Side-chain preferences of a nanobody against 6-phosphogluconolactonase

The site on this Microbacteriaceae 6-phosphogluconolactonase poses a mixed chemical problem. An alanine-rich helix offers shallow nonpolar surface, while acidic side chains on the helix and nearby loops favor water or polar partners. A binder has to accommodate both.

Target sequence: MHFWFGDERWLPQGDPERNDTTVRAALLDHIELPAENVHAMGASDAGLSLDEAVAAYTAELAAHANGETGLPRFDITFLGVGPDGHVASLFPDSEGIRTMDAAVIPVRNSPKPPAERISLTLPVLNSSLRIWMVLAGPDKAFALGLALAGADRTEVPVAGIKGRKRTVFFIDREAAADVPENLRLSSY

Starting nanobody sequence: EVQLVESGGGLVQPGGSLRLSCAASGRTSGIVLVGWFRQAPGKGRELVASIFARSGKTYYPDSVEGRFTISRDNAKRMVYLQMNSLRAEDTAVYYCAAILINSNGIQKIYWGQGTQVTVSS

This is the structural model for those sequences.
Amino acid sequence: MHFWFGDERWLPQGDPERNDTTVRAALLDHIELPAENVHAMGASDAGLSLDEAVAAYTAELAAHANGETGLPRFDITFLGVGPDGHVASLFPDSEGIRTMDAAVIPVRNSPKPPAERISLTLPVLNSSLRIWMVLAGPDKAFALGLALAGADRTEVPVAGIKGRKRTVFFIDREAAADVPENLRLSSY
Amino acid sequence: EVQLVESGGGLVQPGGSLRLSCAASGRTSGIVLVGWFRQAPGKGRELVASIFARSGKTYYPDSVEGRFTISRDNAKRMVYLQMNSLRAEDTAVYYCAAILINSNGIQKIYWGQGTQVTVSS
């Protein structure tokens, strides 16, 4: 089993705002997964520039390519969704959500702190067989409703998410509050 | 926009050495990272060495650490892979790859055509 990150905050290793810090504490430290199979994105204190860390992750994806797509085989991808509908670090009306010709991008103008991040692009996320989106809290309800109603992906990035086989929304009651009853499905 | 040509592959006995070369031509000013990958028959592609263009920092996986060395000659637009203490399992097609950043900050990977390395007992 190989674990990959969809995005990461450009912060020092161990910073509580890094995704790998949270995911290791919540999951990876509790399962038997070889350290070489955890593909973390670079930290700001590892001696690489942001562009160099993007290049390193691009090379790591290429090193695990499965022959069909130039990318690893992603069996399942877990995504959070922001209140603005962003996924990974692909924000509304950003250059990032529009990027279709690169696998990994630097983000330098994130509308929420920190401003600098590393993100997979939409084509890479959508190369996954299954995408499981987890939405909790009431601040997600509007963006989720727009996405399920077919909003444009550049304005509501989660609307552009489509797994190759299946896309599933896991929603708590507060996140579902503004979603019409006929759009509340366990699988989409 | 960049062309990469590998050379220096061939047949070598176990324990032997071989030096691969990667010549870059075209637009090379945007190169961020150059890497050597290998692919054995029926296996996936593996990164075996990389070097960052600006810093010169290098990376090697455990499978080749201490045996392979990547280096560069910027004046000649060349990147080399010195392979020592070769083993049968090092038999593969070896590819040079470069990651270039354009003026918009978008990065793309470019591949050479590959050179065969065969380690025969």

All structures and binding effects are predictions from modelled interfaces, not measurements. Numbering runs sequentially along each chain rather than by an antibody scheme. Each candidate is made from and compared with the template, the best design so far. Mutations are always in the binder.

The first candidate has glutamine in place of Phe52, a CDR2 residue resting against target Leu48 and Glu52. With this mutation, binding would probably be severely compromised. No reliable bound arrangement emerges, perhaps because a flexible amide cannot replace the ring's broad nonpolar face. The template is unchanged.

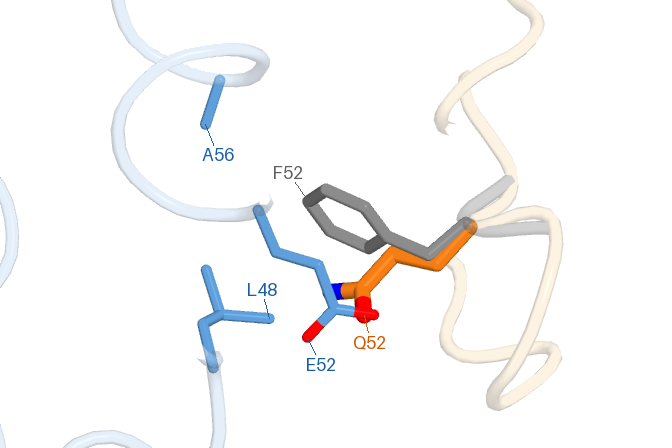
Glutamine in place of Phe52, overlaid on the template's pose near target Leu48, Glu52 and Ala56, with the old side chain gray, the new one orange and target residues blue. Here and below, any dashes link polar atoms that lie close in one sampled model; the text counts only contacts that most of the models share.

The next candidate combines tyrosine in place of Val32 with histidine in place of Ile106. The CDR1 valine lies against target Glu52 and Ala55, and the CDR3 isoleucine against target Thr99. This variant is predicted to bind far worse and is set aside. Its placement is uncertain. Crowding by tyrosine is plausible, but the mutations cannot be judged separately.

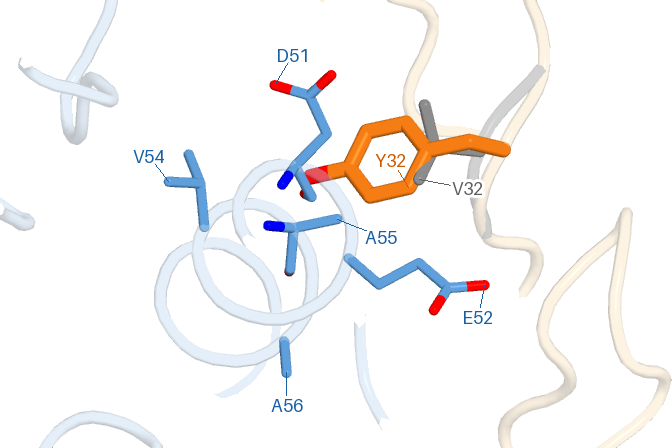
Tyrosine in place of Val32, overlaid on the template's pose beside target Asp51, Glu52 and Ala55.

Arginine in place of Asn104 alters a CDR3 residue with no stable target contact. If the binder takes on this mutation, its engagement will likely be greatly enhanced. The arginine forms a salt bridge with target Glu95, suggesting that a long, positive side chain reaches acidic surface that asparagine cannot. This candidate becomes the template.

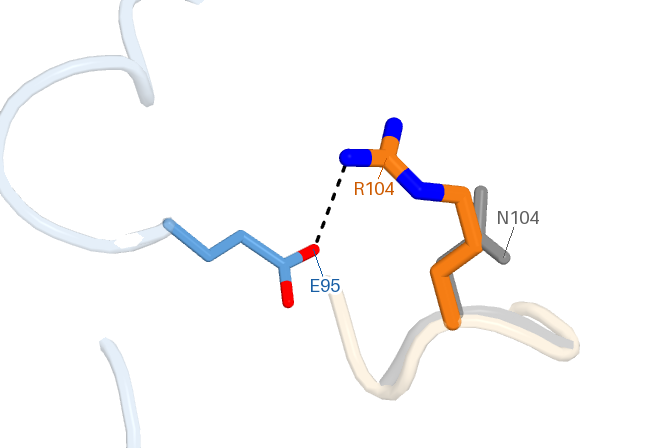
Arginine in place of Asn104, with target Glu95.

Leucine in place of Val34 is paired with threonine in place of Arg54. The CDR1 valine makes no lasting target contact, and the CDR2 arginine only grazes target Glu52. Following these mutations, the complex shows improved predicted binding. Leu34 stays off the target, while the Thr54 backbone hydrogen-bonds to Glu52. Binder Ser55 gains backbone and side-chain hydrogen bonds to the same glutamate, and binder Phe52 reaches target Ala56. CDR2 appears to sit more closely, though neither mutation can be credited alone. Both enter the template.

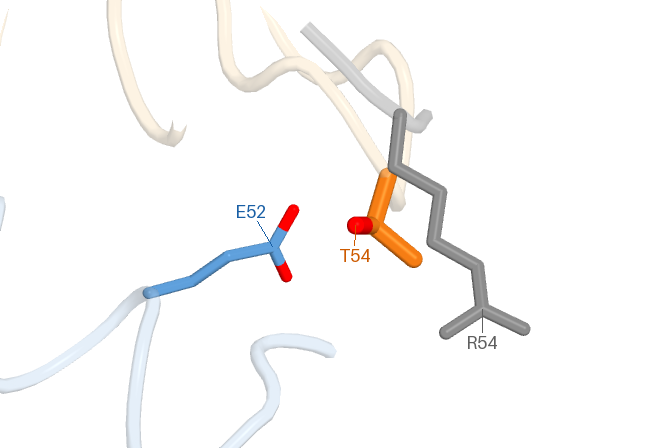
Threonine in place of Arg54, with target Glu52.

Another candidate has asparagine in place of Leu33 and leucine in place of Phe52. The original CDR1 leucine touches target Ala55, and the phenylalanine covers target Leu48, Glu52 and Ala56. With both mutations, binding would probably be badly compromised. The model gives no dependable pose. Reduced nonpolar coverage at either position could be responsible, and the template stands.

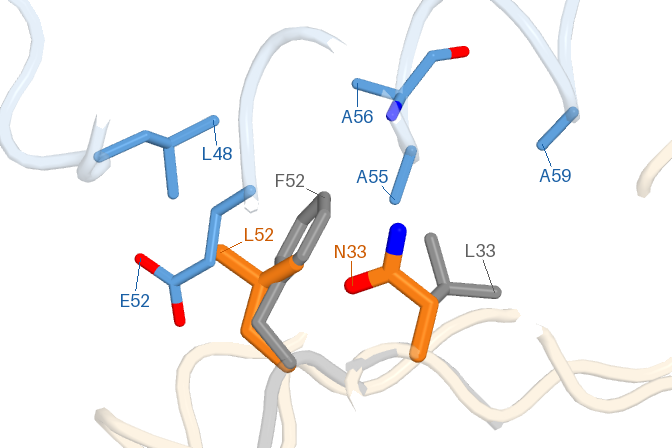
Leucine in place of Phe52 and asparagine in place of Leu33, overlaid on the template's pose near target Leu48, Glu52, Ala55, Ala56 and Ala59.

Arginine in place of Ile101 changes a CDR3 residue lying against target Asp51. This variant is predicted to bind worse and is not retained. The arginine keeps the contact and adds a salt bridge to Asp51, so the contacts do not explain the loss. The cost of desolvating and ordering the charged side chain may outweigh the pairing.

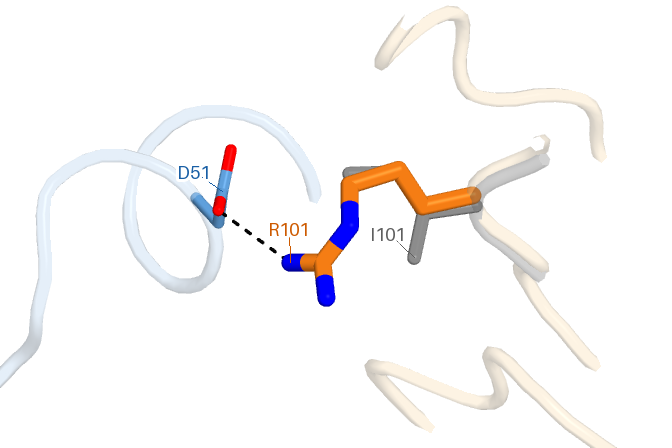
Arginine in place of Ile101, with target Asp51.

The following candidate again has arginine in place of Ile101, beside target Asp51, together with tyrosine in place of Phe52, whose ring meets target Leu48, Glu52 and Ala56. If the binder takes on both, its engagement will likely be greatly impaired. Tyrosine keeps the ring's partners and the arginine again pairs with Asp51. Binder Gln107 loses its packing against target Ala55, although other contacts appear. Because the drop exceeds that for arginine alone, the added hydroxyl probably carries a cost of its own. Neither mutation is kept.

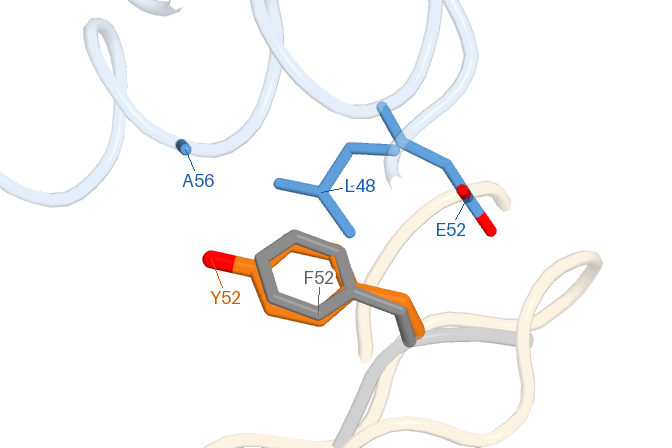
Tyrosine in place of Phe52, with target Leu48, Glu52 and Ala56.

Phenylalanine in place of Leu33 enlarges a side chain that touches target Ala55. Following this mutation, the complex shows better predicted binding. The ring lies against target Ala59 instead, a turn farther along the helix, and binder Val32 takes up the contact with target Asp51 that binder Ile101 loses. A flat ring plausibly suits the open surface left by small alanines. This candidate becomes the template.

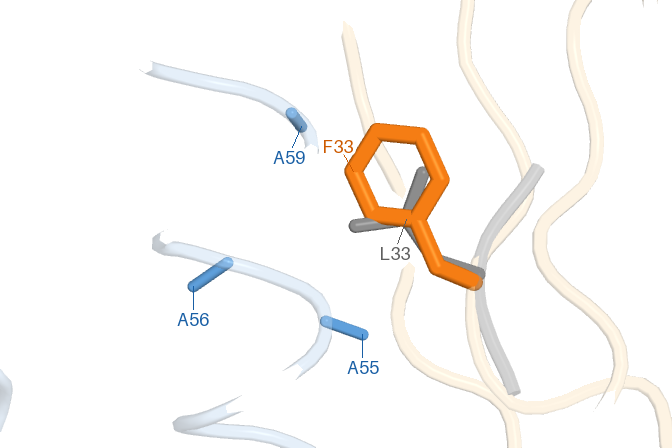
Phenylalanine in place of Leu33, with target Ala55, Ala56 and Ala59.

Phenylalanine in place of Val32 enlarges the neighboring residue, which now meets target Asp51, Glu52 and Ala55. With this mutation, binding would probably be severely compromised. The ring keeps those partners and some packing is gained elsewhere, but binder Thr54 and Ser55 lose their backbone hydrogen bonds to Glu52, and binder Phe52 shifts from target Ala56 to Ala55. The extra bulk seems to displace CDR2, consistent with the earlier candidate carrying tyrosine here. Valine stays.

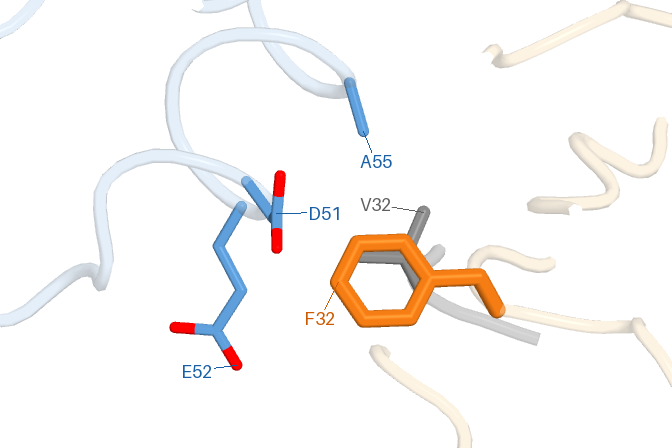
Phenylalanine in place of Val32, with target Asp51, Glu52 and Ala55.

Lysine in place of Gly105 adds a side chain where CDR3 just brushes target Pro106. This variant is predicted to bind about as well as the template, which is retained. The lysine finds no steady partner, so its charge probably remains in solvent.

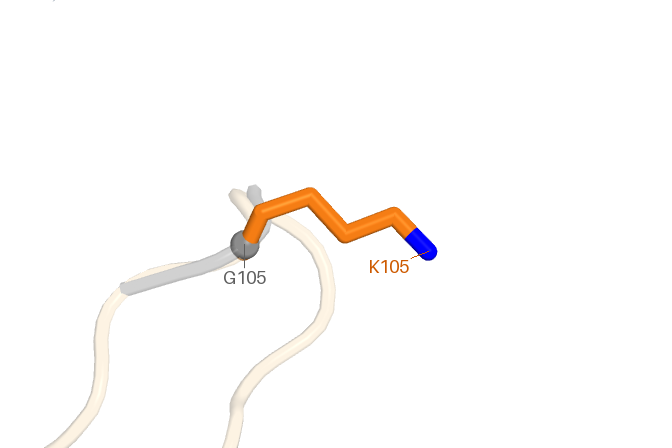
Lysine in place of Gly105, with no target residue close enough to be drawn.

Arginine in place of Lys57 changes a CDR2 residue lying along target Gly47 and Leu48. If the binder takes on this mutation, its engagement will likely be preserved. Arginine keeps those contacts and adds a hydrogen bond to the Gly47 backbone, which may only replace one with water. Either long, basic side chain appears adequate, and lysine stays.

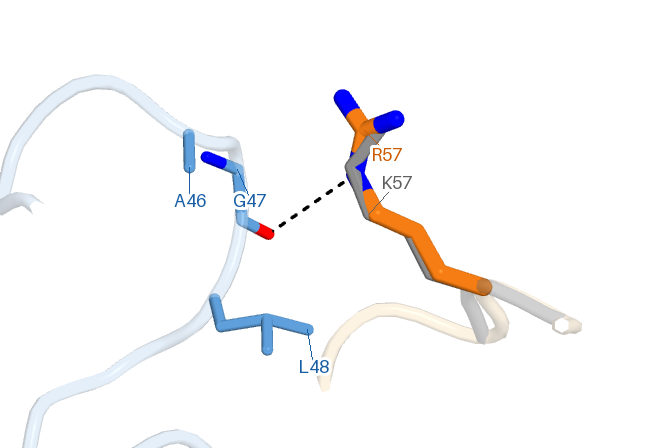
Arginine in place of Lys57, with target Ala46, Gly47 and Leu48.

Glycine in place of Thr54 is combined with glycine in place of Gln107. The threonine's backbone hydrogen-bonds to target Glu52. The CDR3 glutamine hydrogen-bonds to the backbone of target Asp51 and Ala55 and rests against target Val54 and Ala55. Following these mutations, the complex shows sharply impaired predicted binding. Gly54 retains its backbone bond, but Gly107 only skims target Asp101, Ala102 and Val104. Loss of the glutamine's grip on the helix is the likelier cause, although added flexibility at either position may contribute. The template stands.

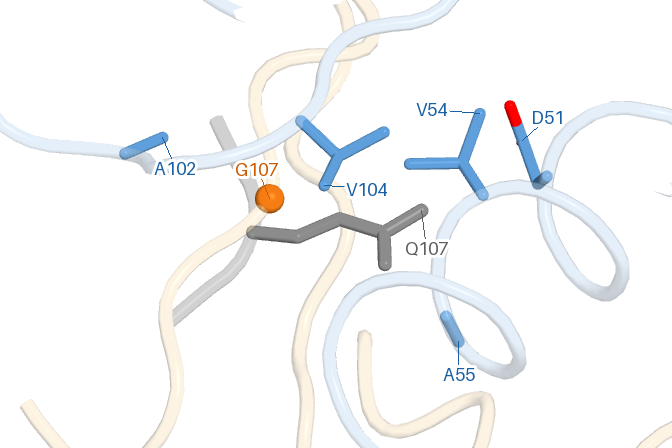
Glycine in place of Gln107, with target Asp51, Val54, Ala55, Ala102 and Val104.

Serine in place of Thr54 is tested with aspartate in place of Lys108. The threonine binds target Glu52 through its backbone, and the CDR3 lysine forms a salt bridge with target Asp101. With both mutations, binding would probably be little affected. Serine keeps the backbone bond, while aspartate makes no stable target contact. The lysine's salt bridge thus appears dispensable, unless serine offsets its loss. The template is unchanged.

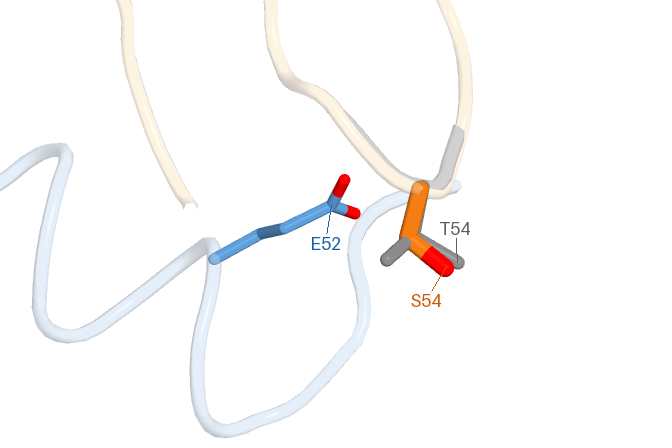
Serine in place of Thr54, with target Glu52.

Serine in place of Ile106 shrinks a residue that, in this template, leans on target Asp101. The variant is predicted to bind about the same and is not adopted. Serine hydrogen-bonds to Asp101, while binder Lys108 loses its salt bridge there, so the changes may roughly cancel.

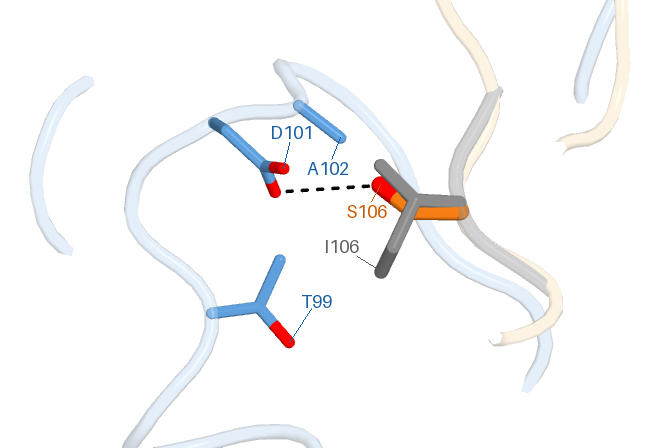
Serine in place of Ile106, with target Thr99, Asp101 and Ala102.

Threonine in place of Ser55 adds a methyl group to a CDR2 residue that hydrogen-bonds to target Glu52 through backbone and side chain. If the binder takes on this mutation, its engagement will likely be maintained. Those bonds persist, and both Thr55 and binder Thr54 gain packing against Glu52 that evidently adds little. Serine stays.

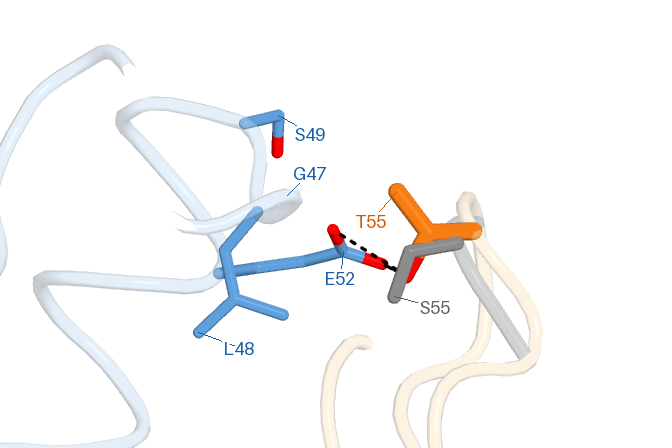
Threonine in place of Ser55, with target Gly47, Leu48, Ser49 and Glu52.

The best design carries phenylalanine in place of Leu33, leucine in place of Val34, threonine in place of Arg54 and arginine in place of Asn104. It is predicted to bind far better than the starting nanobody, with a confidently modelled interface. In this model, binder Arg104 pairs with target Asp101 rather than Glu95, so its exact partner is uncertain.

Final sequence: EVQLVESGGGLVQPGGSLRLSCAASGRTSGIVFLGWFRQAPGKGRELVASIFATSGKTYYPDSVEGRFTISRDNAKRMVYLQMNSLRAEDTAVYYCAAILINSRGIQKIYWGQGTQVTVSS

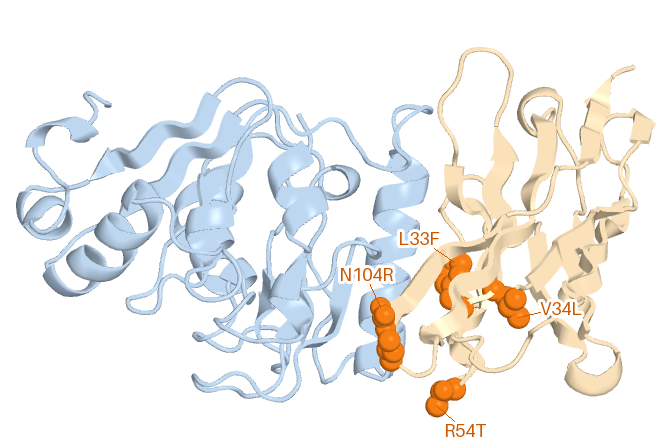
The final complex, with the target pale blue, the binder pale orange and side chains that differ from the start as orange spheres.

Overall, the predictions favor nonpolar coverage of the target helix with selective polar contacts around it. On the binder, this means phenylalanine at 33 and 52, a compact valine at 32, and the untested Phe37, Ile99 and Trp111 along the helix. They also favor a small hydroxyl-bearing residue at binder position 55 and the backbone at 54 for hydrogen bonds to target Glu52, probably glutamine at binder position 107 for the helix backbone, and arginine at binder position 104 for the acidic loop. Binder positions 57, 105, 106 and 108 appear tolerant of the changes tried. The models argue against aromatic bulk at binder position 32, polar replacements for Phe52, and arginine in place of Ile101, even though it forms a salt bridge.